A loop glutamate, surrounded by positively charged side chains from both chains of the binder, is the most distinctive residue of this site. It belongs to a bacterial cyclophilin-like domain-containing protein, and the binder is an antibody Fv made of heavy-chain and light-chain variable domains. All structures and binding outcomes here come from computational prediction, and none has been measured.

Target sequence: MKLRLEVGNSRITASVIDSGTARDFLSLLPLQLRMGDLHRREKCAHLPRPLSESGTLTKNYEVGDLAYRLPEGDIAVFYRHDGQTVPTGLITIAKANSHLKALSAEGPVDVTIDLAK

Starting design: VH: QVQLVESGGGVVRPGRSLRLSCAASGFTFSDYKMNWVRQAPGKGLEWVAYIRHRGKYGYYRDSVKGRFTISRDDSKNTLYLQMNSLRTEDTAVYYCARGLYDEEIKSHNTRAMDVWGLGTTVTVSS VL: DIVMTQSPLSLSVTPGEPASISCRSSQSLLYFDGNYYLDWYLQKPGHSPQLLIYLASKRLSGVPDRFSGSGSGTEYTLKISRVEAEDVGVYYCMQGLGFPRTFGQGTKLEIK

In silico complex, binder last:
């Protein structure tokens, strides 16, 4: 199953990692988010409701990860690796491999997330 | 009327355990984030633990991590704090506090605590 | 941990006069969403804390409009335009940006 993230004229395709957390995230789609920059490595937004925390916990991320940030339950897309971990934890929802430069501007970006058809 | 009532406090020796309960009424408990905050005698407020709406995982200040467990039973509208390996520095009034939901922006992300119980006293002394 | 520092630590005010309490954080409380995660609480003598202001400047429903909050970055202020006898107690700021959440040491407000 795949997601698309639309940023301006760019499309980012991500492959979903199945979990209770991911299924909850899918139930919110489509989403229109204004994603703010955090640490010059990720774009983040609040979600309309908390998700199940039944996915696999990790402190690590890769460029292209769409992840649920703990404990507050924000959604993040990582566009750069800064060599640090996320000590409070993440649950990875999906992985993208390309077009992440669309997210690299420091300021906020508008992102539409929906299922890819 | 929105209300939180704590119970289960008492006097215990170091190394013992207590379980605090917080009974909620007048709101849909399962929709709200919940907190424990403590206040040592004559001291200020100290945040202890947090659990998300319908959450199964607790989040703790470092000094209680591994010893305290926050949990919730949404079917009983009750928040719990299991306190193991108690120390004298854990002596405090323990408050149950509800996370604010901002109706205007439809958000649970304020991190503020809008409803507090009356507190229950825990005294740890040898 | 984010350190929260309040000043003054105590304050005596003549009824009807204004009061101002400052809170400083060891780092900016600005988050990716443009909000400043700073709350103000009042603990009246013998009572549990009550929320007054959240997100630096938003007044909780039911809190009198003589209470106002302001600030950004690392500097925040709670103002009471005309102090009343019922305003006596200890005021705490709290930051909600970092984990763990942390409170200031408190400011005791008394009536002269």
């Amino acid at each position: 199953m795949k997601l698309r993230l639309e940023v301006g004229n760019s499309r980012i395709t991500a492959s979903v990692i199945d979990s209770g957390t991911a299924r909850d995230f899918l139930s919110l789609l489509p989403l229109q988010l204004r994603m703010g920059d955090l640490h010059r490595r990720e774009k983040c937004a609040h979600l309309p409701r908390p998700l199940s925390e039944s996915g696999t916990l990790t402190k690590n991320y890769e460029v292209g990860d769409l992840a649920y940030r703990l404990p507050e339950g924000d959604i993040a897309v990582f566009y750069r690796h800064d060599g640090q971990t996320v000590p409070t934890g993440l649950i990875t929802i999906a992985k993208a491999n390309s077009h992440l430069k669309a997210l690299s501007a420091e300021g906020p970006v508008d992102v539409t997330i929906d299922l890819a058809k | 009327q929105v209300q939180l009532v704590e119970s289960g406090g008492g006097v215990v020796r170091p190394g013992r355990s207590l379980r605090l309960s917080c009974a909620a009424s007048g709101f849909t408990f399962s929709d709200y984030k919940m907190n424990w905050v403590r206040q040592a005698p004559g001291k200020g407020l100290e945040w202890v633990a947090y659990i998300r709406h319908r959450g199964k995982y607790g989040y703790y200040r470092d000094s209680v991590k591994g010893r305290f467990t926050i949990s919730r039973d949404d079917s009983k509208n009750t928040l719990y704090l299991q306190m193991n390996s108690l120390r004298t520095e854990d002596t405090a009034v323990y408050y149950c506090a509800r996370g604010l939901y901002d109706e205007e922006i439809k958000s649970h992300n304020t991190r503020a605590m809008d409803v507090w119980g009356l507190g229950t006293t825990v005294t740890v002394s040898s | 941990d984010i350190v929260m520092t309040q000043s003054p630590l105590s304050l005596s005010v003549t009824p009807g006069e204004p009061a101002s309490i400052s809170c400083r954080s060891s780092q900016s409380l600005l988050y990716f969403d443009g909000n400043y995660y700073l709350d103000w609480y009042l603990q009246k003598p013998g009572h549990s804390p009550q929320l007054l202001i959240y997100l630096a400047s938003k007044r909780l429903s039911g809190v009198p409009d003589r209470f106002s909050g302001s600030g950004s970055g690392t500097e925040y202020t709670l103002k009471i335009s005309r102090v009343e006898a019922e305003d006596v107690g200890v005021y705490y700021c709290m930051q909600g940006l970092g984990f763990p959440r942390t409170f200031g040491q408190g400011t005791k407000l008394e009536i002269k």

Residues are numbered sequentially along each chain, not by an antibody scheme. The glutamate is target E72, which forms salt bridges with heavy-chain K33, heavy-chain R111 and light-chain R101. Next to it, target P71 lies against aromatic rings from both chains, while CDR-L1 and CDR-H3 meet at target H46. Each variant is built on the baseline, meaning the best design so far, which at first is the starting design.

The first variant is light-chain D33T, in CDR-L1, where the aspartate lies against target H46 and hydrogen-bonds to it. When D33T is introduced into the baseline, predicted binding declines, and the aspartate stays. The variant has no reliable pose from which to read new contacts. Threonine can form hydrogen bonds, but its neutral, branched side chain probably suits the histidine less well than a carboxylate does.

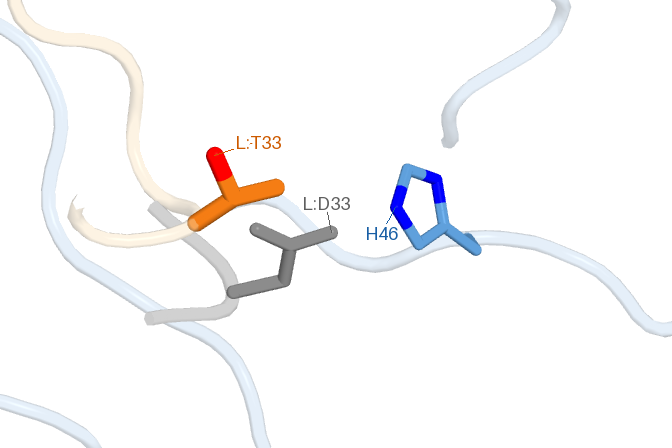
Light-chain D33T beside target H46, with the old side chain in gray, the new one in orange and the target residue in blue. These views use one predicted model apiece and draw its polar contacts as dashes; some don't hold up in repeat predictions, and the text doesn't count them.

Heavy-chain Y57P replaces a CDR-H2 tyrosine that rests on target E53 and hydrogen-bonds to its backbone. Benchmarked against the baseline, the variant ranks about equally for predicted binding and is not carried forward. Proline only grazes E53, and heavy-chain R52 loses its contact with target P50. That these losses cost so little suggests the tyrosine contributes little in this setting.

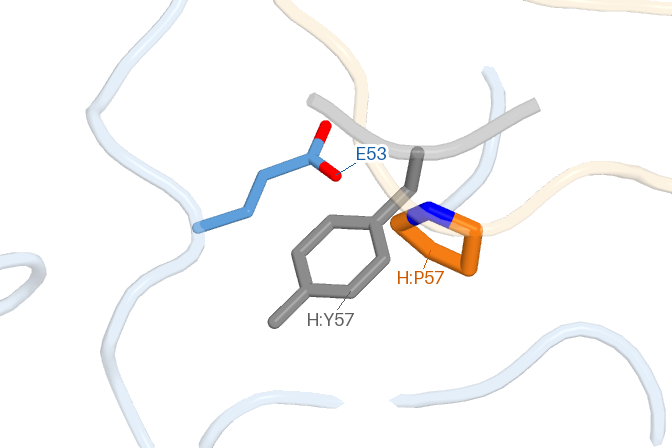
Heavy-chain Y57P beside target E53.

Light-chain F32I changes a CDR-L1 phenylalanine whose ring lies across target G36, C44, A45, H46 and D74, a patch formed mostly by strands. The modelled interface after F32I is much less stable, so phenylalanine is retained. No dependable pose emerges. Isoleucine is also hydrophobic, but its shorter, branched shape probably cannot cover the surface that a flat ring does.

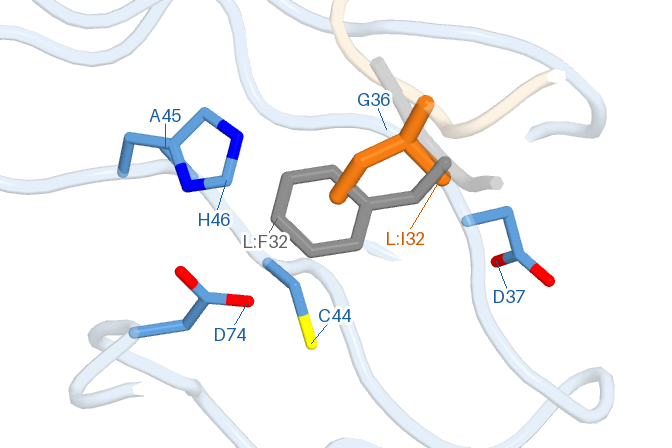
Light-chain F32I with target G36, D37, C44, A45, H46 and D74.

Light-chain D33Q puts a longer, neutral amide in place of the aspartate that hydrogen-bonds to target H46. Predicted binding after D33Q is much weaker, and the baseline stands. The complex cannot be modelled with confidence. Like threonine, glutamine removes the negative charge, and its extra length may also carry the polar group past the histidine.

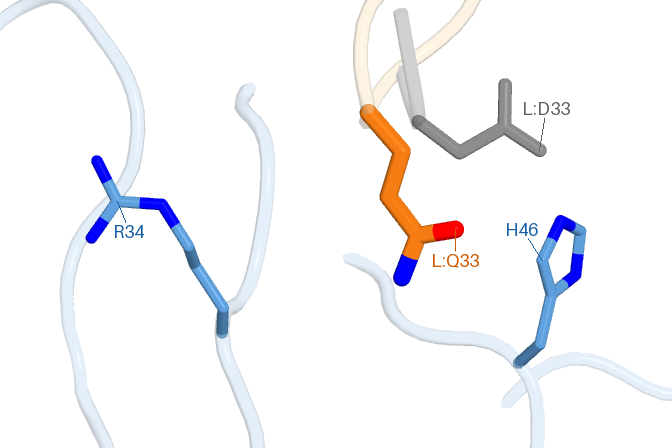
Light-chain D33Q with target R34 and H46.

Light-chain F32L substitutes leucine for the ring that covers the target patch around G36, C44 and A45. With this variant, binding is expected to decrease sharply relative to the baseline, and the replacement is dropped. Its pose is too uncertain to describe. Leucine branches farther from the backbone than isoleucine yet fares similarly, which points to the missing ring as the likely cause.

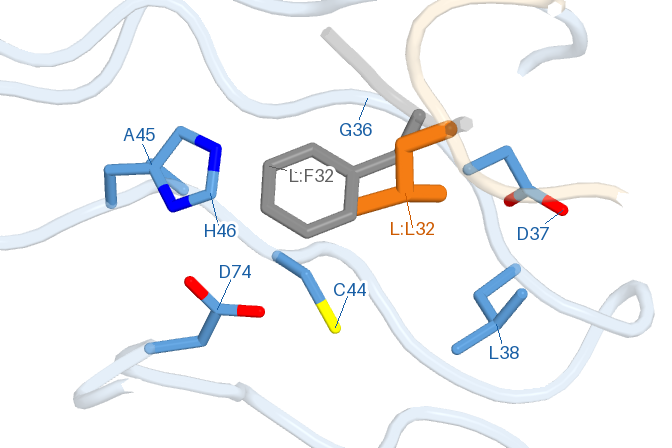
Light-chain F32L with target G36, L38, C44, A45, H46 and D74.

Light-chain D33H brings an imidazole ring to the position where aspartate pairs with target H46. Put simply, D33H is predicted to make the binder stick far less tightly, so it is set aside. Again there is no trustworthy pose. Threonine, glutamine and histidine can all hydrogen-bond, so polarity alone seems insufficient, and the position probably needs aspartate's charge, its compact shape or both.

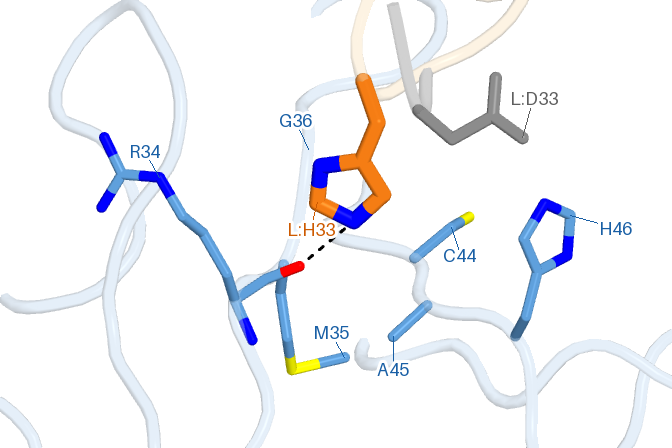
Light-chain D33H with target R34, M35, G36, C44, A45 and H46.

Light-chain F32N places a small polar amide where the phenyl ring meets target G36, C44, A45, H46 and D74. When F32N enters the baseline, computed binding declines steeply, and phenylalanine stays. The prediction does not settle on a bound arrangement. Asparagine gives up both surface area and hydrophobicity, and burying its amide may carry a further cost in shed water.

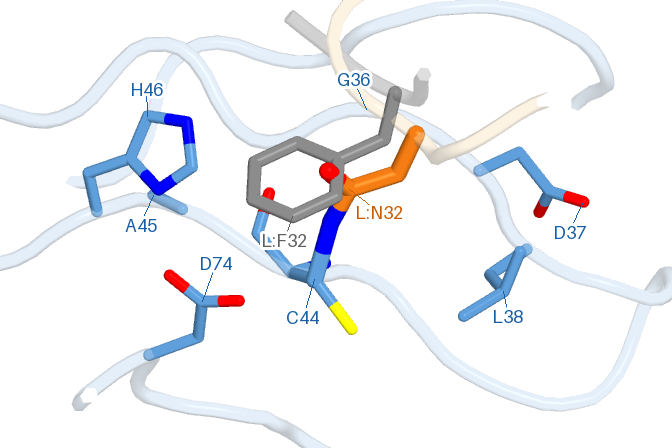
Light-chain F32N with target G36, L38, C44, A45, H46 and D74.

Heavy-chain R111K alters the CDR-H3 arginine that lies along target E72 and forms a salt bridge with it. Compared with the baseline, the variant ranks about level for predicted binding, and arginine is kept. Lysine still touches E72, although the salt bridge is absent. A long, positive side chain near the glutamate may be enough without that exact geometry.

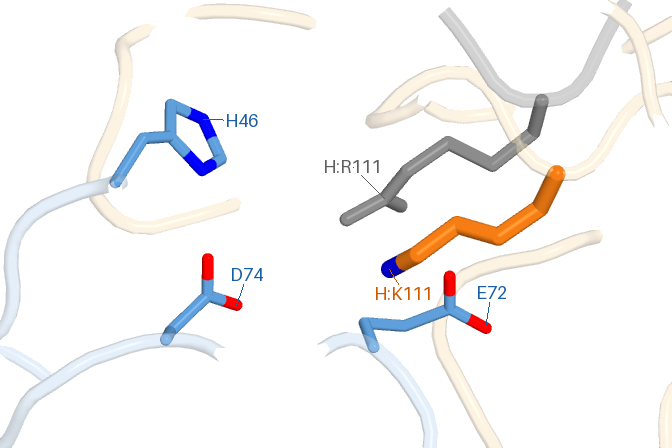
Heavy-chain R111K with target H46, E72 and D74.

Heavy-chain R52H replaces a well-connected arginine in CDR-H2. On the target, it touches P50, forms a salt bridge with E53, and hydrogen-bonds to Y68 and the backbone of P71 and E72. The modelled interface after R52H is much more stable, and this variant becomes the baseline. Histidine keeps the hydrogen bond to the P71 backbone and sits against P71 and E72, giving up the other contacts. A shorter side chain may let this target loop seat more comfortably, with arginine's polar contacts having failed to repay the cost of accommodating it.

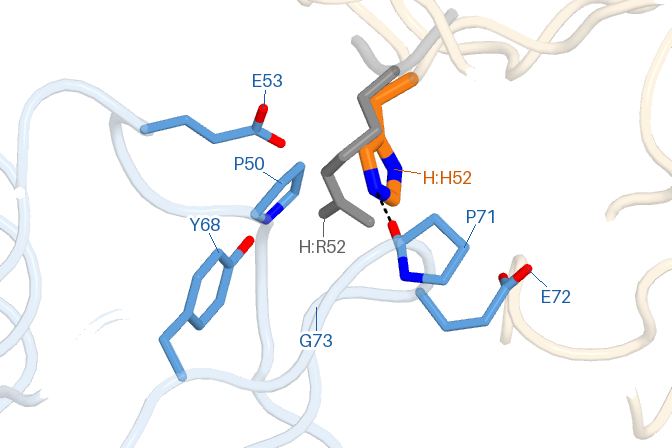
Heavy-chain R52H with target P50, E53, Y68, P71, E72 and G73.

Light-chain F32L is now made alongside heavy-chain H52, with the phenylalanine still covering target G36, C44, A45, H46 and D74. Computed binding after F32L is much weaker, and the baseline is unchanged. As before, leucine yields no reliable pose. The gain in the heavy chain apparently does not relieve the need for this light-chain ring.

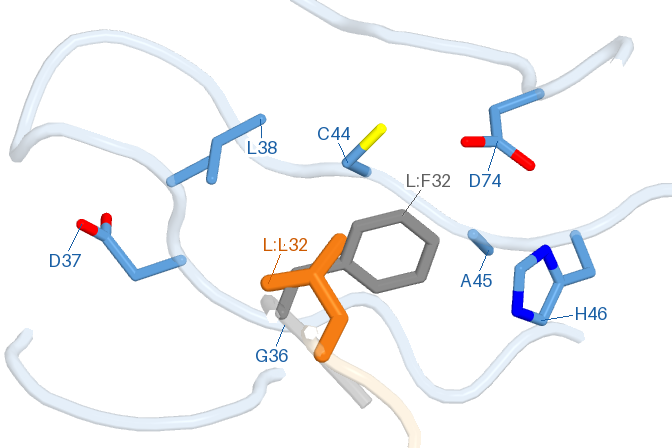
Light-chain F32L with target G36, D37, L38, C44, A45, H46 and D74.

Light-chain Y31F removes the hydroxyl from a CDR-L1 tyrosine that, in this baseline, leans on target L38 and hydrogen-bonds to target D74. Once Y31F is made, binding is expected to decrease relative to the baseline, so tyrosine remains. Phenylalanine preserves the L38 contact but cannot bond to D74. Since only the hydroxyl differs, that lost bond is a likely explanation here.

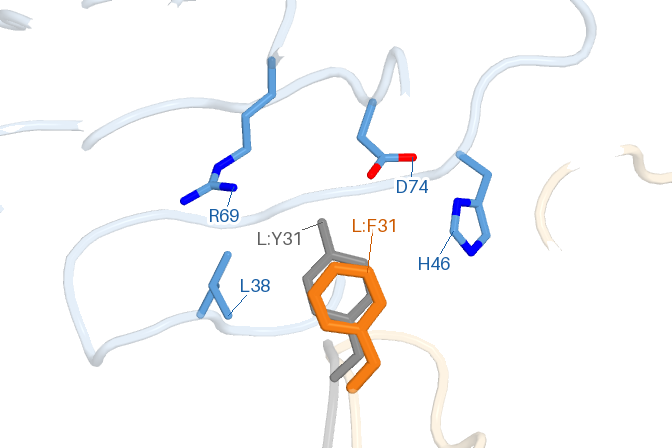
Light-chain Y31F with target L38, H46, R69 and D74.

Heavy-chain R111N exchanges the arginine salt-bridged to target E72 for a short, neutral residue. In plain terms, R111N is predicted to make the binder hold the target far less tightly, and it is not adopted. Asparagine scarcely reaches E72, and the binder shifts position. Heavy-chain H53 loses its packing against target P50, heavy-chain N109 its packing against target H46, and light-chain D33 its hydrogen bond to H46. New contacts from light-chain I2, Y31 and F99 to target P87, R69 and K59, respectively, do not compensate. Given that lysine was tolerated in the earlier baseline, reach and positive charge here probably help hold the whole binder in register.

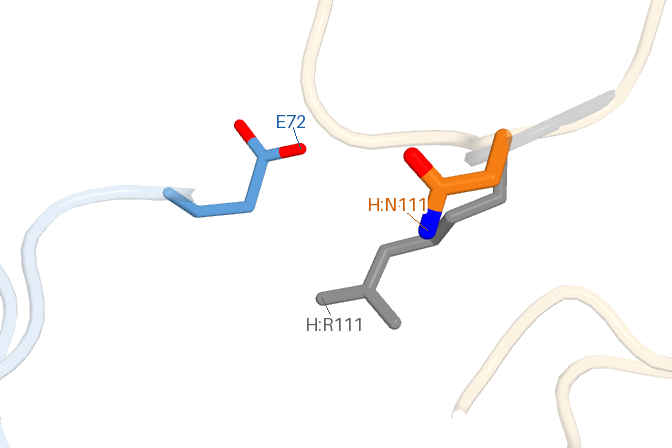
Heavy-chain R111N beside target E72, with the old binder laid onto the new pose.

Heavy-chain H108W enlarges a CDR-H3 residue that has no persistent contact with the target. When H108W is introduced, predicted binding improves, and the baseline now carries it together with R52H. Tryptophan makes no lasting target contact either, so the contacts do not explain the gain. An indirect effect on the loop bearing heavy-chain N109 and R111 is possible but unproven.

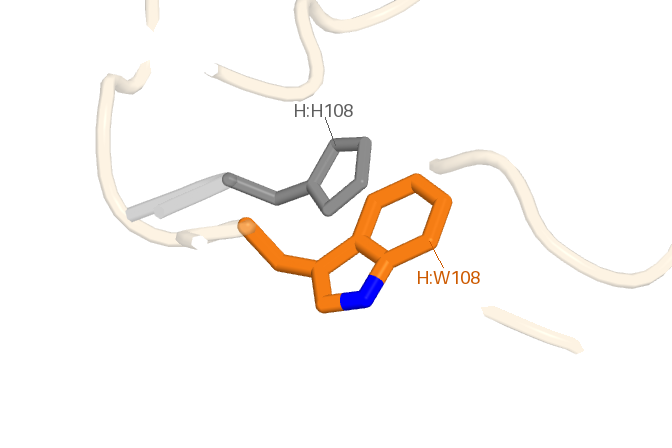
Heavy-chain H108W, with no target residue close enough to be drawn.

Heavy-chain H52A trims to a methyl group the histidine that touches target P71 and E72 and hydrogen-bonds to the P71 backbone. Benchmarked against the baseline, the variant ranks higher for predicted binding and takes its place, retaining heavy-chain W108. Alanine still touches P71, and heavy-chain Y50 gains a hydrogen bond to E72. The progression from arginine to histidine to alanine suggests that leaving room for the target loop matters more here than bonding to it directly.

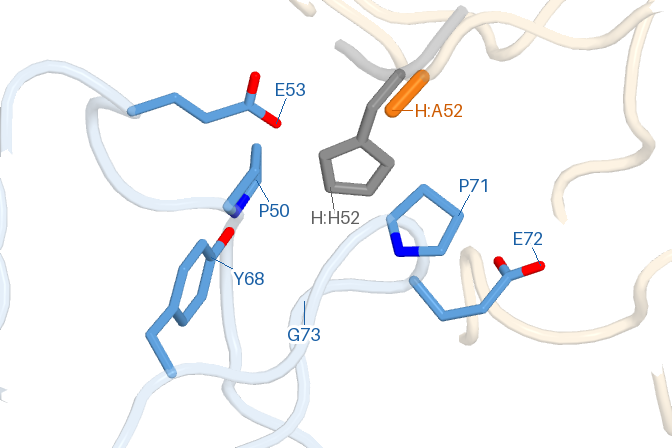
Heavy-chain H52A with target P50, E53, Y68, P71, E72 and G73.

Light-chain F32S puts serine in place of a ring that now spans target G36, L38, C44, A45, H46 and D74. The predicted interface after F32S is far less stable, and the baseline holds. Serine reaches only G36. Light-chain Y31 regains a hydrogen bond to D74, but heavy-chain Y50 loses its bond to target E72 and heavy-chain A52 parts from target P71. As with the other replacements here, poor coverage of the patch is the likely cause, and the disturbance appears to spread to the heavy chain.

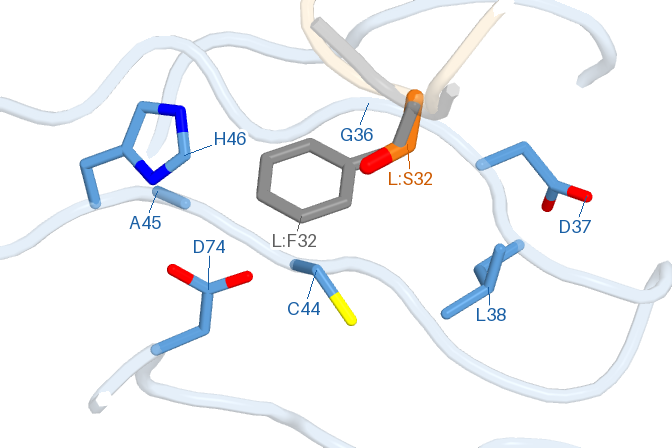
Light-chain F32S with target G36, L38, C44, A45, H46 and D74.

Heavy-chain Y59L changes a CDR-H2 tyrosine that rests against target P71 and T88 and hydrogen-bonds to the T88 backbone. Modelled binding after Y59L is much weaker, so tyrosine is kept. Leucine touches both residues but cannot make the hydrogen bond. Heavy-chain Y50 loses its bond to target E72, and heavy-chain A52 and K56 lose their packing against target P71 and E53, respectively. Light-chain Y31 gains a bond to target D74 and light-chain F99 meets T88, without making up the difference. The tyrosine probably helps position CDR-H2, though this variant cannot separate the role of its ring from that of its hydroxyl.

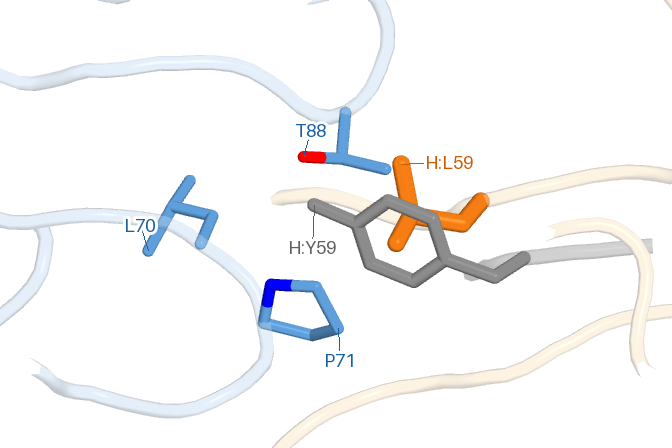
Heavy-chain Y59L with target L70, P71 and T88.

Light-chain Y31R introduces a positive charge where tyrosine lies against target L38. With Y31R in place, binding is expected to decrease relative to the baseline, and the replacement is not kept. The arginine ends up near target R69, the L38 contact disappears, and heavy-chain A52 no longer touches target P71. Repulsion between like charges and lost packing probably both contribute.

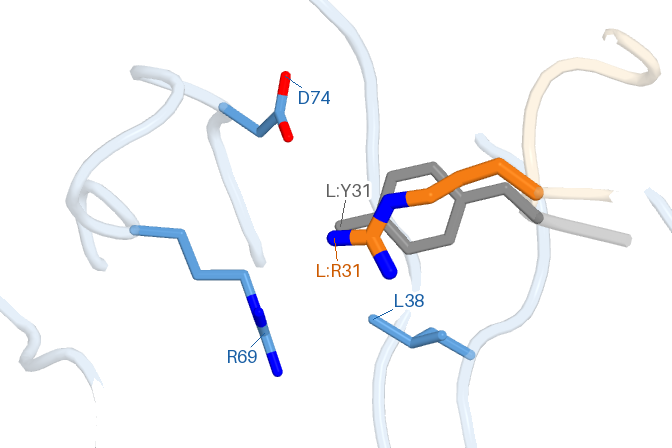
Light-chain Y31R with target L38, R69 and D74.

The best design overall carries heavy-chain R52A, reached by way of histidine, and heavy-chain H108W, with the light chain unchanged. It ranks far above the starting design for predicted binding, and its interface is modelled with confidence.

Final design: VH: QVQLVESGGGVVRPGRSLRLSCAASGFTFSDYKMNWVRQAPGKGLEWVAYIAHRGKYGYYRDSVKGRFTISRDDSKNTLYLQMNSLRTEDTAVYYCARGLYDEEIKSWNTRAMDVWGLGTTVTVSS VL: DIVMTQSPLSLSVTPGEPASISCRSSQSLLYFDGNYYLDWYLQKPGHSPQLLIYLASKRLSGVPDRFSGSGSGTEYTLKISRVEAEDVGVYYCMQGLGFPRTFGQGTKLEIK

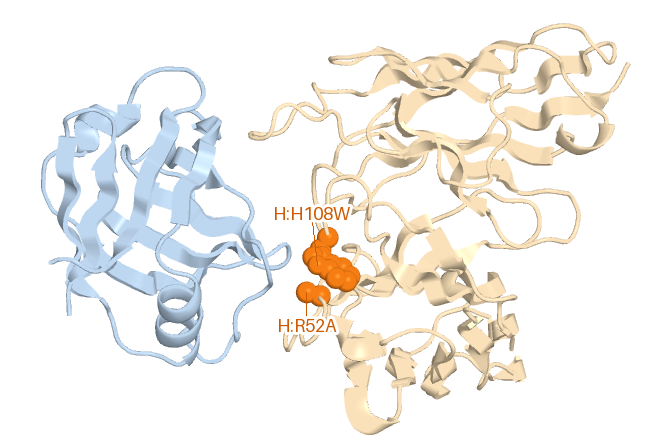
The whole final complex, with the target in pale blue, the binder in pale orange and the side chains that differ from the start as orange spheres.

On the light-chain side, the predictions favor a flat aromatic ring at position 32, spread over target G36, L38, C44, A45, H46 and D74. Aliphatic and small polar replacements all carry a large predicted cost. Light-chain 33 prefers a short, acidic aspartate against target H46 over threonine, glutamine or histidine. Light-chain 31 does best as tyrosine beside target L38, although its bond to D74 is absent from the final model, and a positive charge there, close to target R69, is best avoided.

Around target P71 and E72, the predictions favor aromatic packing on the proline and positive charge at the glutamate. Heavy-chain 59 prefers tyrosine, which also bonds to the backbone of target T88, and heavy-chain 111 prefers a long, basic side chain to a short, neutral one. Heavy-chain K33 and Y50 and light-chain F99 and R101 complete this arrangement, but remain untested. Heavy-chain 57 tolerates proline in the starting design, and heavy-chain 108 favors tryptophan over histidine for reasons that remain unclear. At heavy-chain 52, the predictions favor keeping the side chain small and avoiding bulk, even when a larger residue offers more contacts.